Engineer: The surface this nanobody covers is a mostly helical face of an Hpt domain-containing protein from Planctomycetota, with hydrophobic side chains flanked by charged ones.

The target is: MADQSSRPGSGPIHSEFAGDPEMKELIELFLSELPQRIESINAAFRDGDAATLTRLTHQLRGASAGYGFPTLGSAAGEIEDRLRTLGKAAAPLALAKVSAEVNTLIDLCRRASAA

The starting nanobody, numbered sequentially rather than by an antibody scheme, is: QVQLQESGGGLVQPGGSLTLSCAASGYTGSIQTMGWFRQAPGKENEGVAAILGRTDATTYADSVKGRFTISRDNAKDTVYLRMNSLKPEDTAIYYCASITLDLRSGYIFTYWGQGTQVTVSS

The two are predicted to dock like this:
Amino acid sequence: MADQSSRPGSGPIHSEFAGDPEMKELIELFLSELPQRIESINAAFRDGDAATLTRLTHQLRGASAGYGFPTLGSAAGEIEDRLRTLGKAAAPLALAKVSAEVNTLIDLCRRASAA
Amino acid sequence: QVQLQESGGGLVQPGGSLTLSCAASGYTGSIQTMGWFRQAPGKENEGVAAILGRTDATTYADSVKGRFTISRDNAKDTVYLRMNSLKPEDTAIYYCASITLDLRSGYIFTYWGQGTQVTVSS
Repeated sequence: MADQSSRPGSGPIHSEFAGDPEMKELIELFLSELPQRIESINAAFRDGDAATLTRLTHQLRGASAGYGFPTLGSAAGEIEDRLRTLGKAAAPLALAKVSAEVNTLIDLCRRASAA
Repeated sequence: QVQLQESGGGLVQPGGSLTLSCAASGYTGSIQTMGWFRQAPGKENEGVAAILGRTDATTYADSVKGRFTISRDNAKDTVYLRMNSLKPEDTAIYYCASITLDLRSGYIFTYWGQGTQVTVSS
């Protein structure tokens, strides 16, 4: 049940690589950038910019997997895939259909940062 | 509890006009984008028109450009869709939607109306 592994919870989430001292600084850098990524996502909603949201979720999908946050990466990927399916011509209206998923992603980012 | 209430649907002959309205109430944040979607029997939900809360910029589906106009009242809590030159293929249930950013929580909420039927038939 892979889609249920991204459900919101209350506690912090930790990198799969948290026990590797060589990954520590890289994980911390990734986590330090998450607040700005959240602000960029919010700006994309304010601007009705589905293309930018697609790009941001694509980038977060790859970075999250690389730094050991598979749940975050899967949540970002789900949004990216849905936006591509909905197409460019429905740009502002595509955002209406993914807002719940974006809130899940924001929650996961906050829980990763809280660790 | 945000509520969106559509009105103005009905039966109209081809070439006719209707204006839909959507009144929003009960919101706790700023409304960012409001728009209209439609679903015809056996078809996927289709975005029709949207107006951005920040800039009032408008966008339209290609199938309705030049015939439909979205607008918003000065209080920004009511959105209108003026539909001219209606065709049978415009027959659908029309839904209002709003996308709201809650500045306190940072979460994004989408709210949907219950729908209003538009039927274009002789």

Analyst: All structures and binding effects here are computed from modelled interfaces, not measured.

Engineer: The first variant changes the binder's leucine 101 to phenylalanine and tyrosine 107 to valine, in CDR3. Leu101 rests against the target's Asn42 and Arg46; Tyr107 lies on its Asn103 and Ile106 and hydrogen-bonds to its Asp107. Does binding survive intact?

Analyst: No, it is predicted to weaken, and no reliable pose emerges. Phenylalanine may crowd its site, or valine may fall short of the helix; the effects can't be separated.

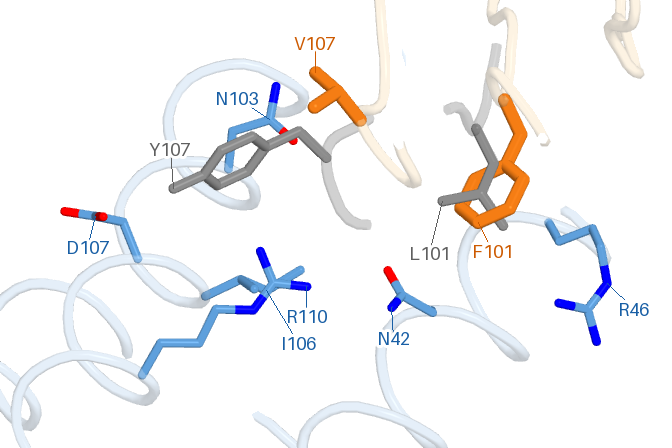
Leucine 101 to phenylalanine and tyrosine 107 to valine (old side chains gray, new orange), with the target's Asn42, Arg46, Asn103 and Ile106 in blue. Throughout, dashed lines are the polar contacts of just the one model drawn; some don't hold up in repeat predictions, and the text doesn't count them.

Engineer: CDR3's Thr110 sits against the target's Ala96, hydrogen-bonding to its backbone and to Ser99. How does threonine 110 to arginine alter recognition?

Analyst: Predicted recognition worsens, with no dependable placement of the binder. Arginine is probably too long to make those close-range bonds.

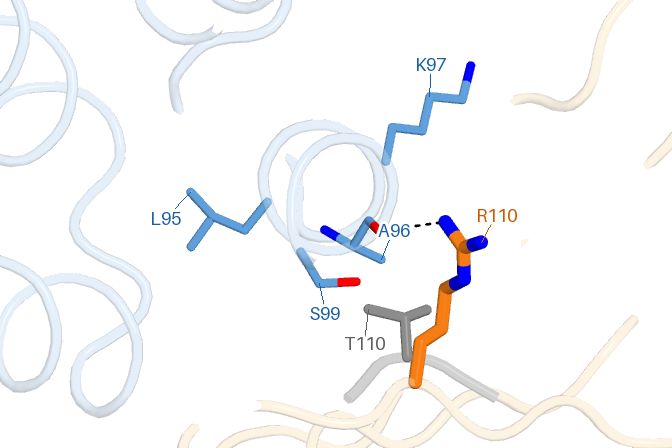
Threonine 110 to arginine, beside the target's Ala96 and Ser99.

Engineer: Take glycine 35 to methionine in CDR1 with phenylalanine 109 to threonine in CDR3. Gly35 grazes the target's Leu93, and Phe109 its Ser99 and Asn103. Is binding less or more avid?

Analyst: Less avid, by prediction, and the pose is uncertain. Such faint contacts explain little; either residue might support the binder's own shape.

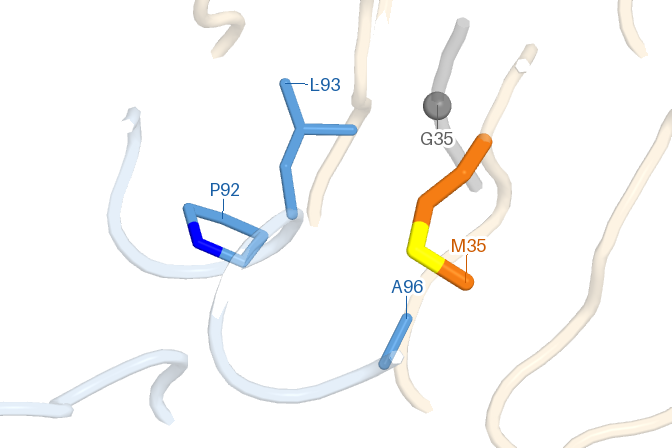
Glycine 35 to methionine, near the target's Pro92, Leu93 and Ala96.

Engineer: Now isoleucine 108 to valine with threonine 110 to isoleucine. CDR3's Ile108 meets the target's Phe45 and Ser99, its backbone bonding to Asn103, while Thr110 holds Ala96 and Ser99. Is the effect on affinity positive, negative or null?

Analyst: Negative, as computed, without a trustworthy pose. One edit trims hydrophobic bulk and the other removes a hydroxyl; either could be responsible.

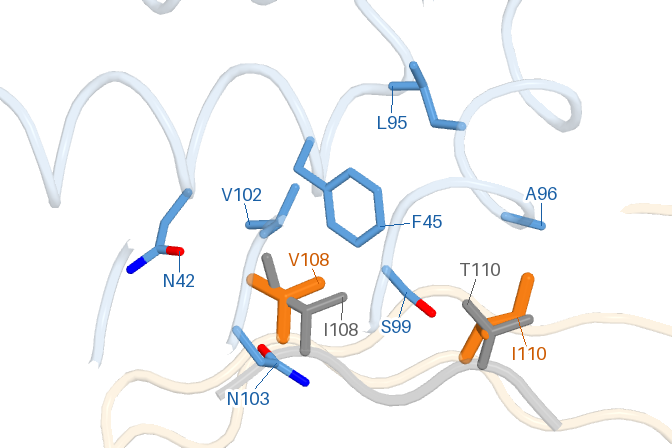
Isoleucine 108 to valine and threonine 110 to isoleucine, with the target's Phe45, Ala96, Ser99 and Asn103.

Engineer: CDR2's Leu52 brushes the target's Asp47 and Gly48, and CDR3's Ile99 nestles among its Phe45, Leu95 and Ala96. Does binding withstand leucine 52 to histidine with isoleucine 99 to serine?

Analyst: No, it is predicted to weaken greatly, and no convincing pose appears. Small, polar serine would plausibly leave that hydrophobic patch uncovered, though histidine may contribute.

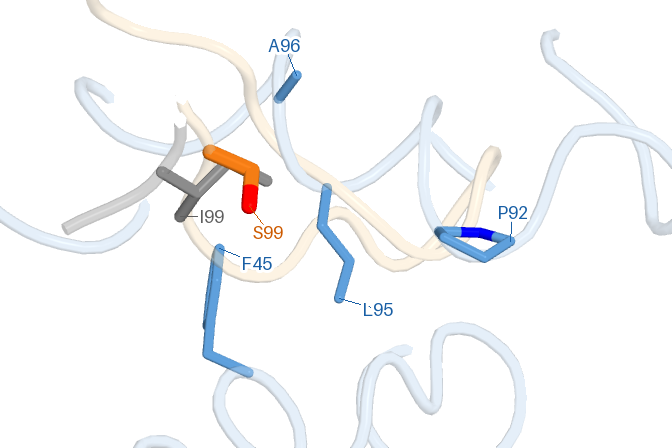
Isoleucine 99 to serine, with the variant overlaid on the baseline pose, near the target's Phe45, Leu95 and Ala96.

Engineer: The binder's Leu103, in CDR3, has no lasting contact with the target. What does leucine 103 to glutamate do to recognition?

Analyst: Predicted recognition improves. Glu103 forms a salt bridge with the target's Arg46, so the gain likely comes from giving that positive charge a partner. This becomes the baseline.

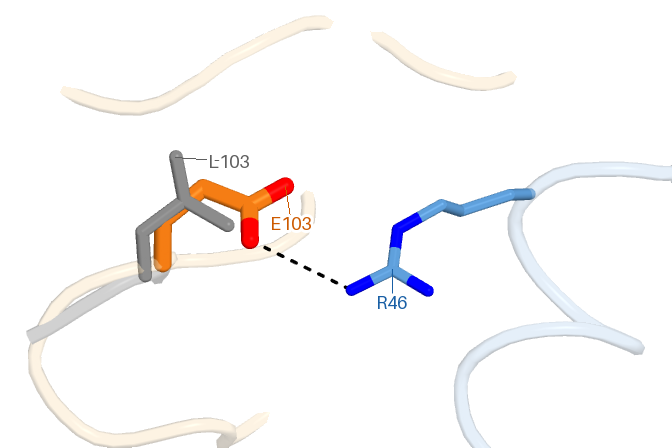
Leucine 103 to glutamate, with the target's Arg46.

Engineer: In this baseline, the binder's Leu52 leans on the target's Asp47. Does leucine 52 to tyrosine bind less or more avidly?

Analyst: Less avidly, the prediction says. Tyr52 touches Asp47 and Gly48 and hydrogen-bonds to Leu93's backbone, and the binder's Tyr107 picks up the target's Asp107. But framework residues Phe37 and Asn45 lose the target's Ala96 and Lys97 respectively, and CDR2's Thr59 leaves Pro92. The ring may gain local contacts by unseating the binder elsewhere.

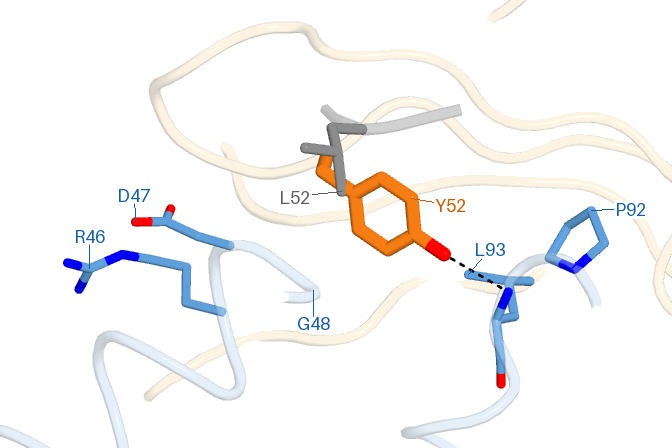
Leucine 52 to tyrosine, with the target's Asp47, Gly48 and Leu93.

Engineer: CDR3's Ser105 hydrogen-bonds through its backbone to the target's Arg110. Which way does serine 105 to threonine move affinity?

Analyst: The computed effect is positive, and the edit joins the baseline. Thr105 keeps that bond, while neighbouring Gly106 gains a backbone hydrogen bond to the target's Asn42. The branched side chain may steady the loop, since it adds no contact itself.

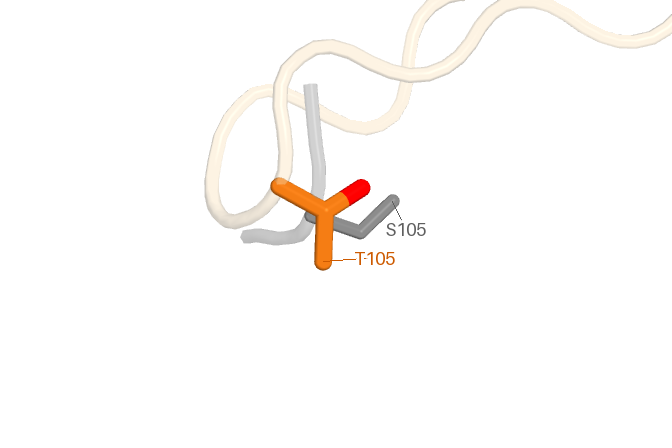
Serine 105 to threonine, with no target residue close enough to draw.

Engineer: The binder's Leu52 now touches the target's Asp47 and Pro92; Tyr107 covers Asn103 and Ile106 and hydrogen-bonds to Arg110. Does binding survive leucine 52 to tyrosine with tyrosine 107 to tryptophan?

Analyst: No, it weakens sharply in the prediction, and the pose shifts. Tyr52 meets the target's Gly48, and Trp107 its Ser6 and Asn103. The binder's Ala50 replaces Thr59 against Pro92, Leu101 leaves Asn42, and the Glu103 salt bridge breaks. The larger rings probably fit poorly, though tryptophan's share isn't isolated.

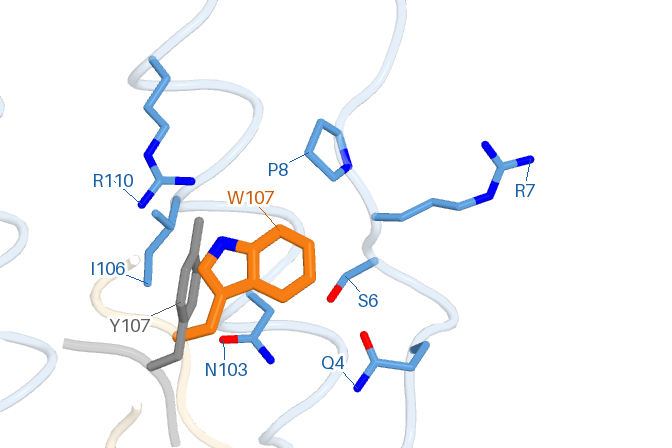
Tyrosine 107 to tryptophan, near the target's Ser6, Asn103, Ile106 and Arg110.

Engineer: The binder's Glu103 pairs with the target's Arg46, and Gly106's backbone with Asn42. How do glutamate 103 to tyrosine and glycine 106 to leucine alter recognition?

Analyst: Modelled recognition worsens. Leu106 keeps the backbone bond and adds packing against Asn42, but Tyr103 finds no stable partner and Tyr107 loses its bond to the target's Arg110. The missing charge pair is a plausible cause.

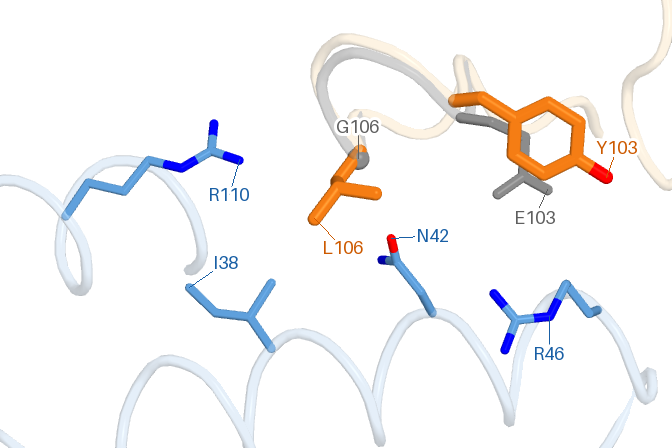
Glutamate 103 to tyrosine and glycine 106 to leucine, with the target's Asn42, Arg46 and Arg110.

Engineer: CDR2's Arg54 makes a salt bridge with the target's Asp47. Does arginine 54 to aspartate bind less or more avidly than the baseline?

Analyst: It is expected to bind less avidly. Asp54 holds no lasting contact, and the binder's Gln32 comes off the target's Arg46. Reversing the charge presumably trades attraction to Asp47 for repulsion.

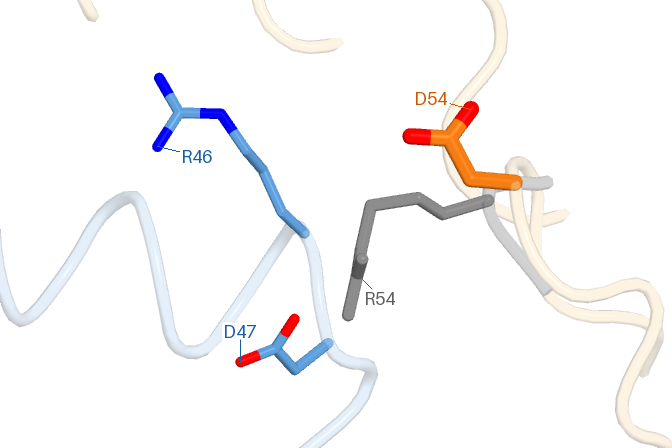
Arginine 54 to aspartate, with the target's Arg46 and Asp47.

Engineer: What is the effect of threonine 110 to valine? The binder's Thr110 still sits on the target's Ala96, hydrogen-bonded to it and to Ser99.

Analyst: Strongly negative, by prediction. Val110 still touches Ala96, but the hydrogen bonds vanish. The binder's Ile108 gains the target's Val102, while Gln32 loses Arg46 and Ile99 loses Leu95. Valine has nearly threonine's shape, which points to the hydroxyl as what matters.

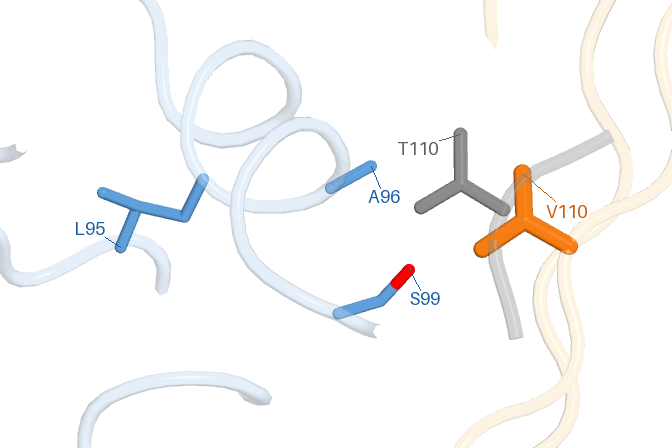
Threonine 110 to valine, with the target's Leu95, Ala96 and Ser99.

Engineer: Consider glutamate 103 to tyrosine with threonine 110 to methionine, at the binder positions that engage the target's Arg46, and Ala96 and Ser99, respectively. Does binding hold?

Analyst: No, predicted binding falls steeply, leaving no credible pose. Neither replacement offers the original polar chemistry, so each could contribute.

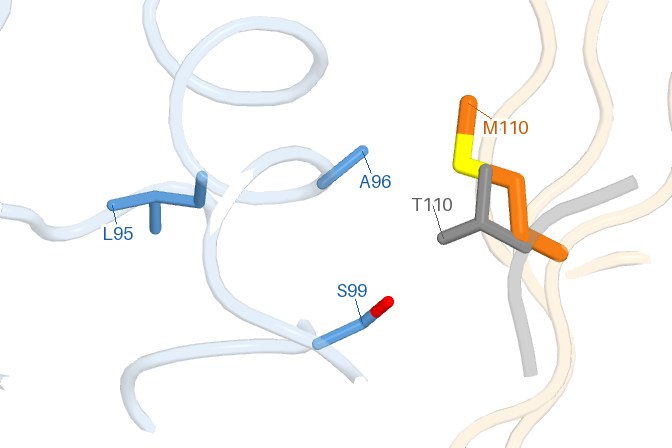
Threonine 110 to methionine, with the target's Leu95, Ala96 and Ser99.

Engineer: How does tyrosine 107 to glutamine alter recognition? The binder's ring lies across the target's Asn103 and Ile106, and it bonds to Arg110.

Analyst: Predicted recognition becomes much worse. Gln107 only skims Asn103, and the binder's Gly106 loses its bond to Asn42. Glutamine can hydrogen-bond, but apparently can't replace a flat ring sized for this patch.

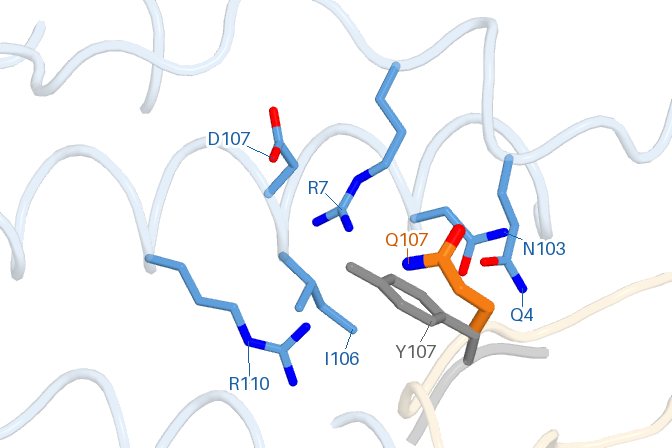
Tyrosine 107 to glutamine, near the target's Asn103, Ile106 and Arg110.

Engineer: And glutamate 103 to tyrosine alone, at the binder residue paired with the target's Arg46: less or more avid?

Analyst: Far less avid, as modelled. Tyr103 makes no steady contact, the binder's Leu101 leaves Asn42 and Arg46, and Gly106 loses Asn42. The salt bridge seems to help seat this loop. The drop was smaller with Leu106 present, so its packing may partly compensate.

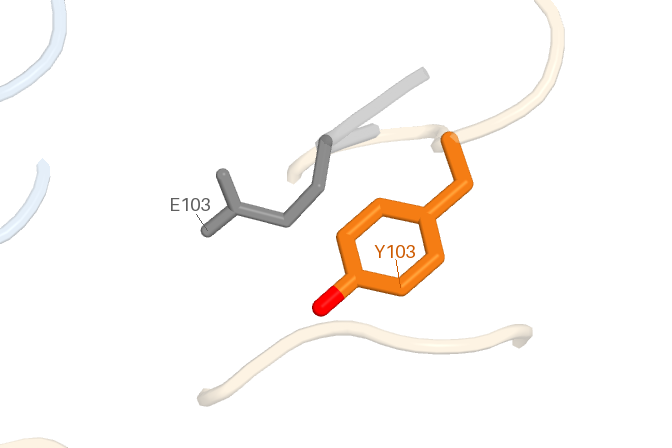
Glutamate 103 to tyrosine, with the old binder overlaid on the new pose and no target residue close enough to draw.

Engineer: In CDR1, Gln32 rests on the target's Arg46 and Thr33 just reaches Pro92. Are glutamine 32 to valine and threonine 33 to isoleucine together positive, negative or null for affinity?

Analyst: Positive, in the prediction, so both enter the baseline. Val32 contacts Phe45 as well as Arg46, and Ile33 settles against Pro92 and Leu95. Nonpolar side chains likely cover this hydrophobic patch better, though neither edit can be credited alone.

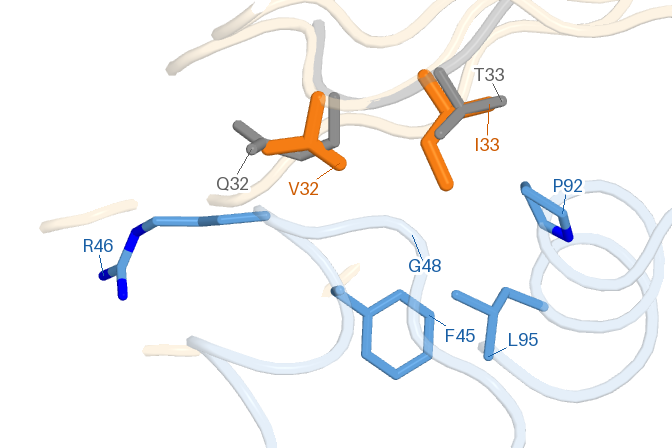
Glutamine 32 to valine and threonine 33 to isoleucine, with the target's Phe45, Arg46, Pro92 and Leu95.

Engineer: Which design is best overall?

Analyst: That last one, carrying Val32, Ile33, Glu103 and Thr105. It is predicted to bind far better than the start, with a confidently modelled interface.

Its sequence is: QVQLQESGGGLVQPGGSLTLSCAASGYTGSIVIMGWFRQAPGKENEGVAAILGRTDATTYADSVKGRFTISRDNAKDTVYLRMNSLKPEDTAIYYCASITLDERTGYIFTYWGQGTQVTVSS

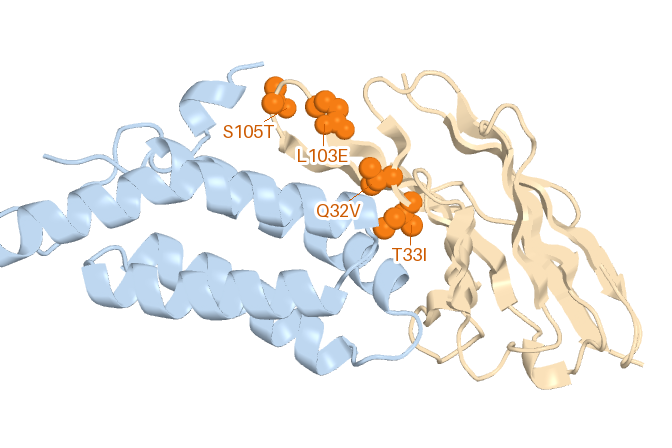
The final complex, target pale blue and binder pale orange, with side chains that differ from the start as orange spheres.

Engineer: So what does this target want from a binder?

Analyst: The predictions favor hydrophobic cover over the target's Phe45, Pro92, Leu93, Leu95 and Ala96, supplied by the binder's Val32, Ile33, Phe37, Ile99 and Ile108. They favor opposite charges alongside: the binder's Glu103 for the target's Arg46, and Arg54 for its Asp47. In CDR3, they prefer a small hydroxyl-bearing side chain at 110 for the target's Ala96 and Ser99, tyrosine at 107 over its Asn103 and Ile106, and threonine at 105, perhaps for loop shape. They disfavor breaking either salt bridge, a bulky ring at binder position 52, and long or nonpolar side chains at 110.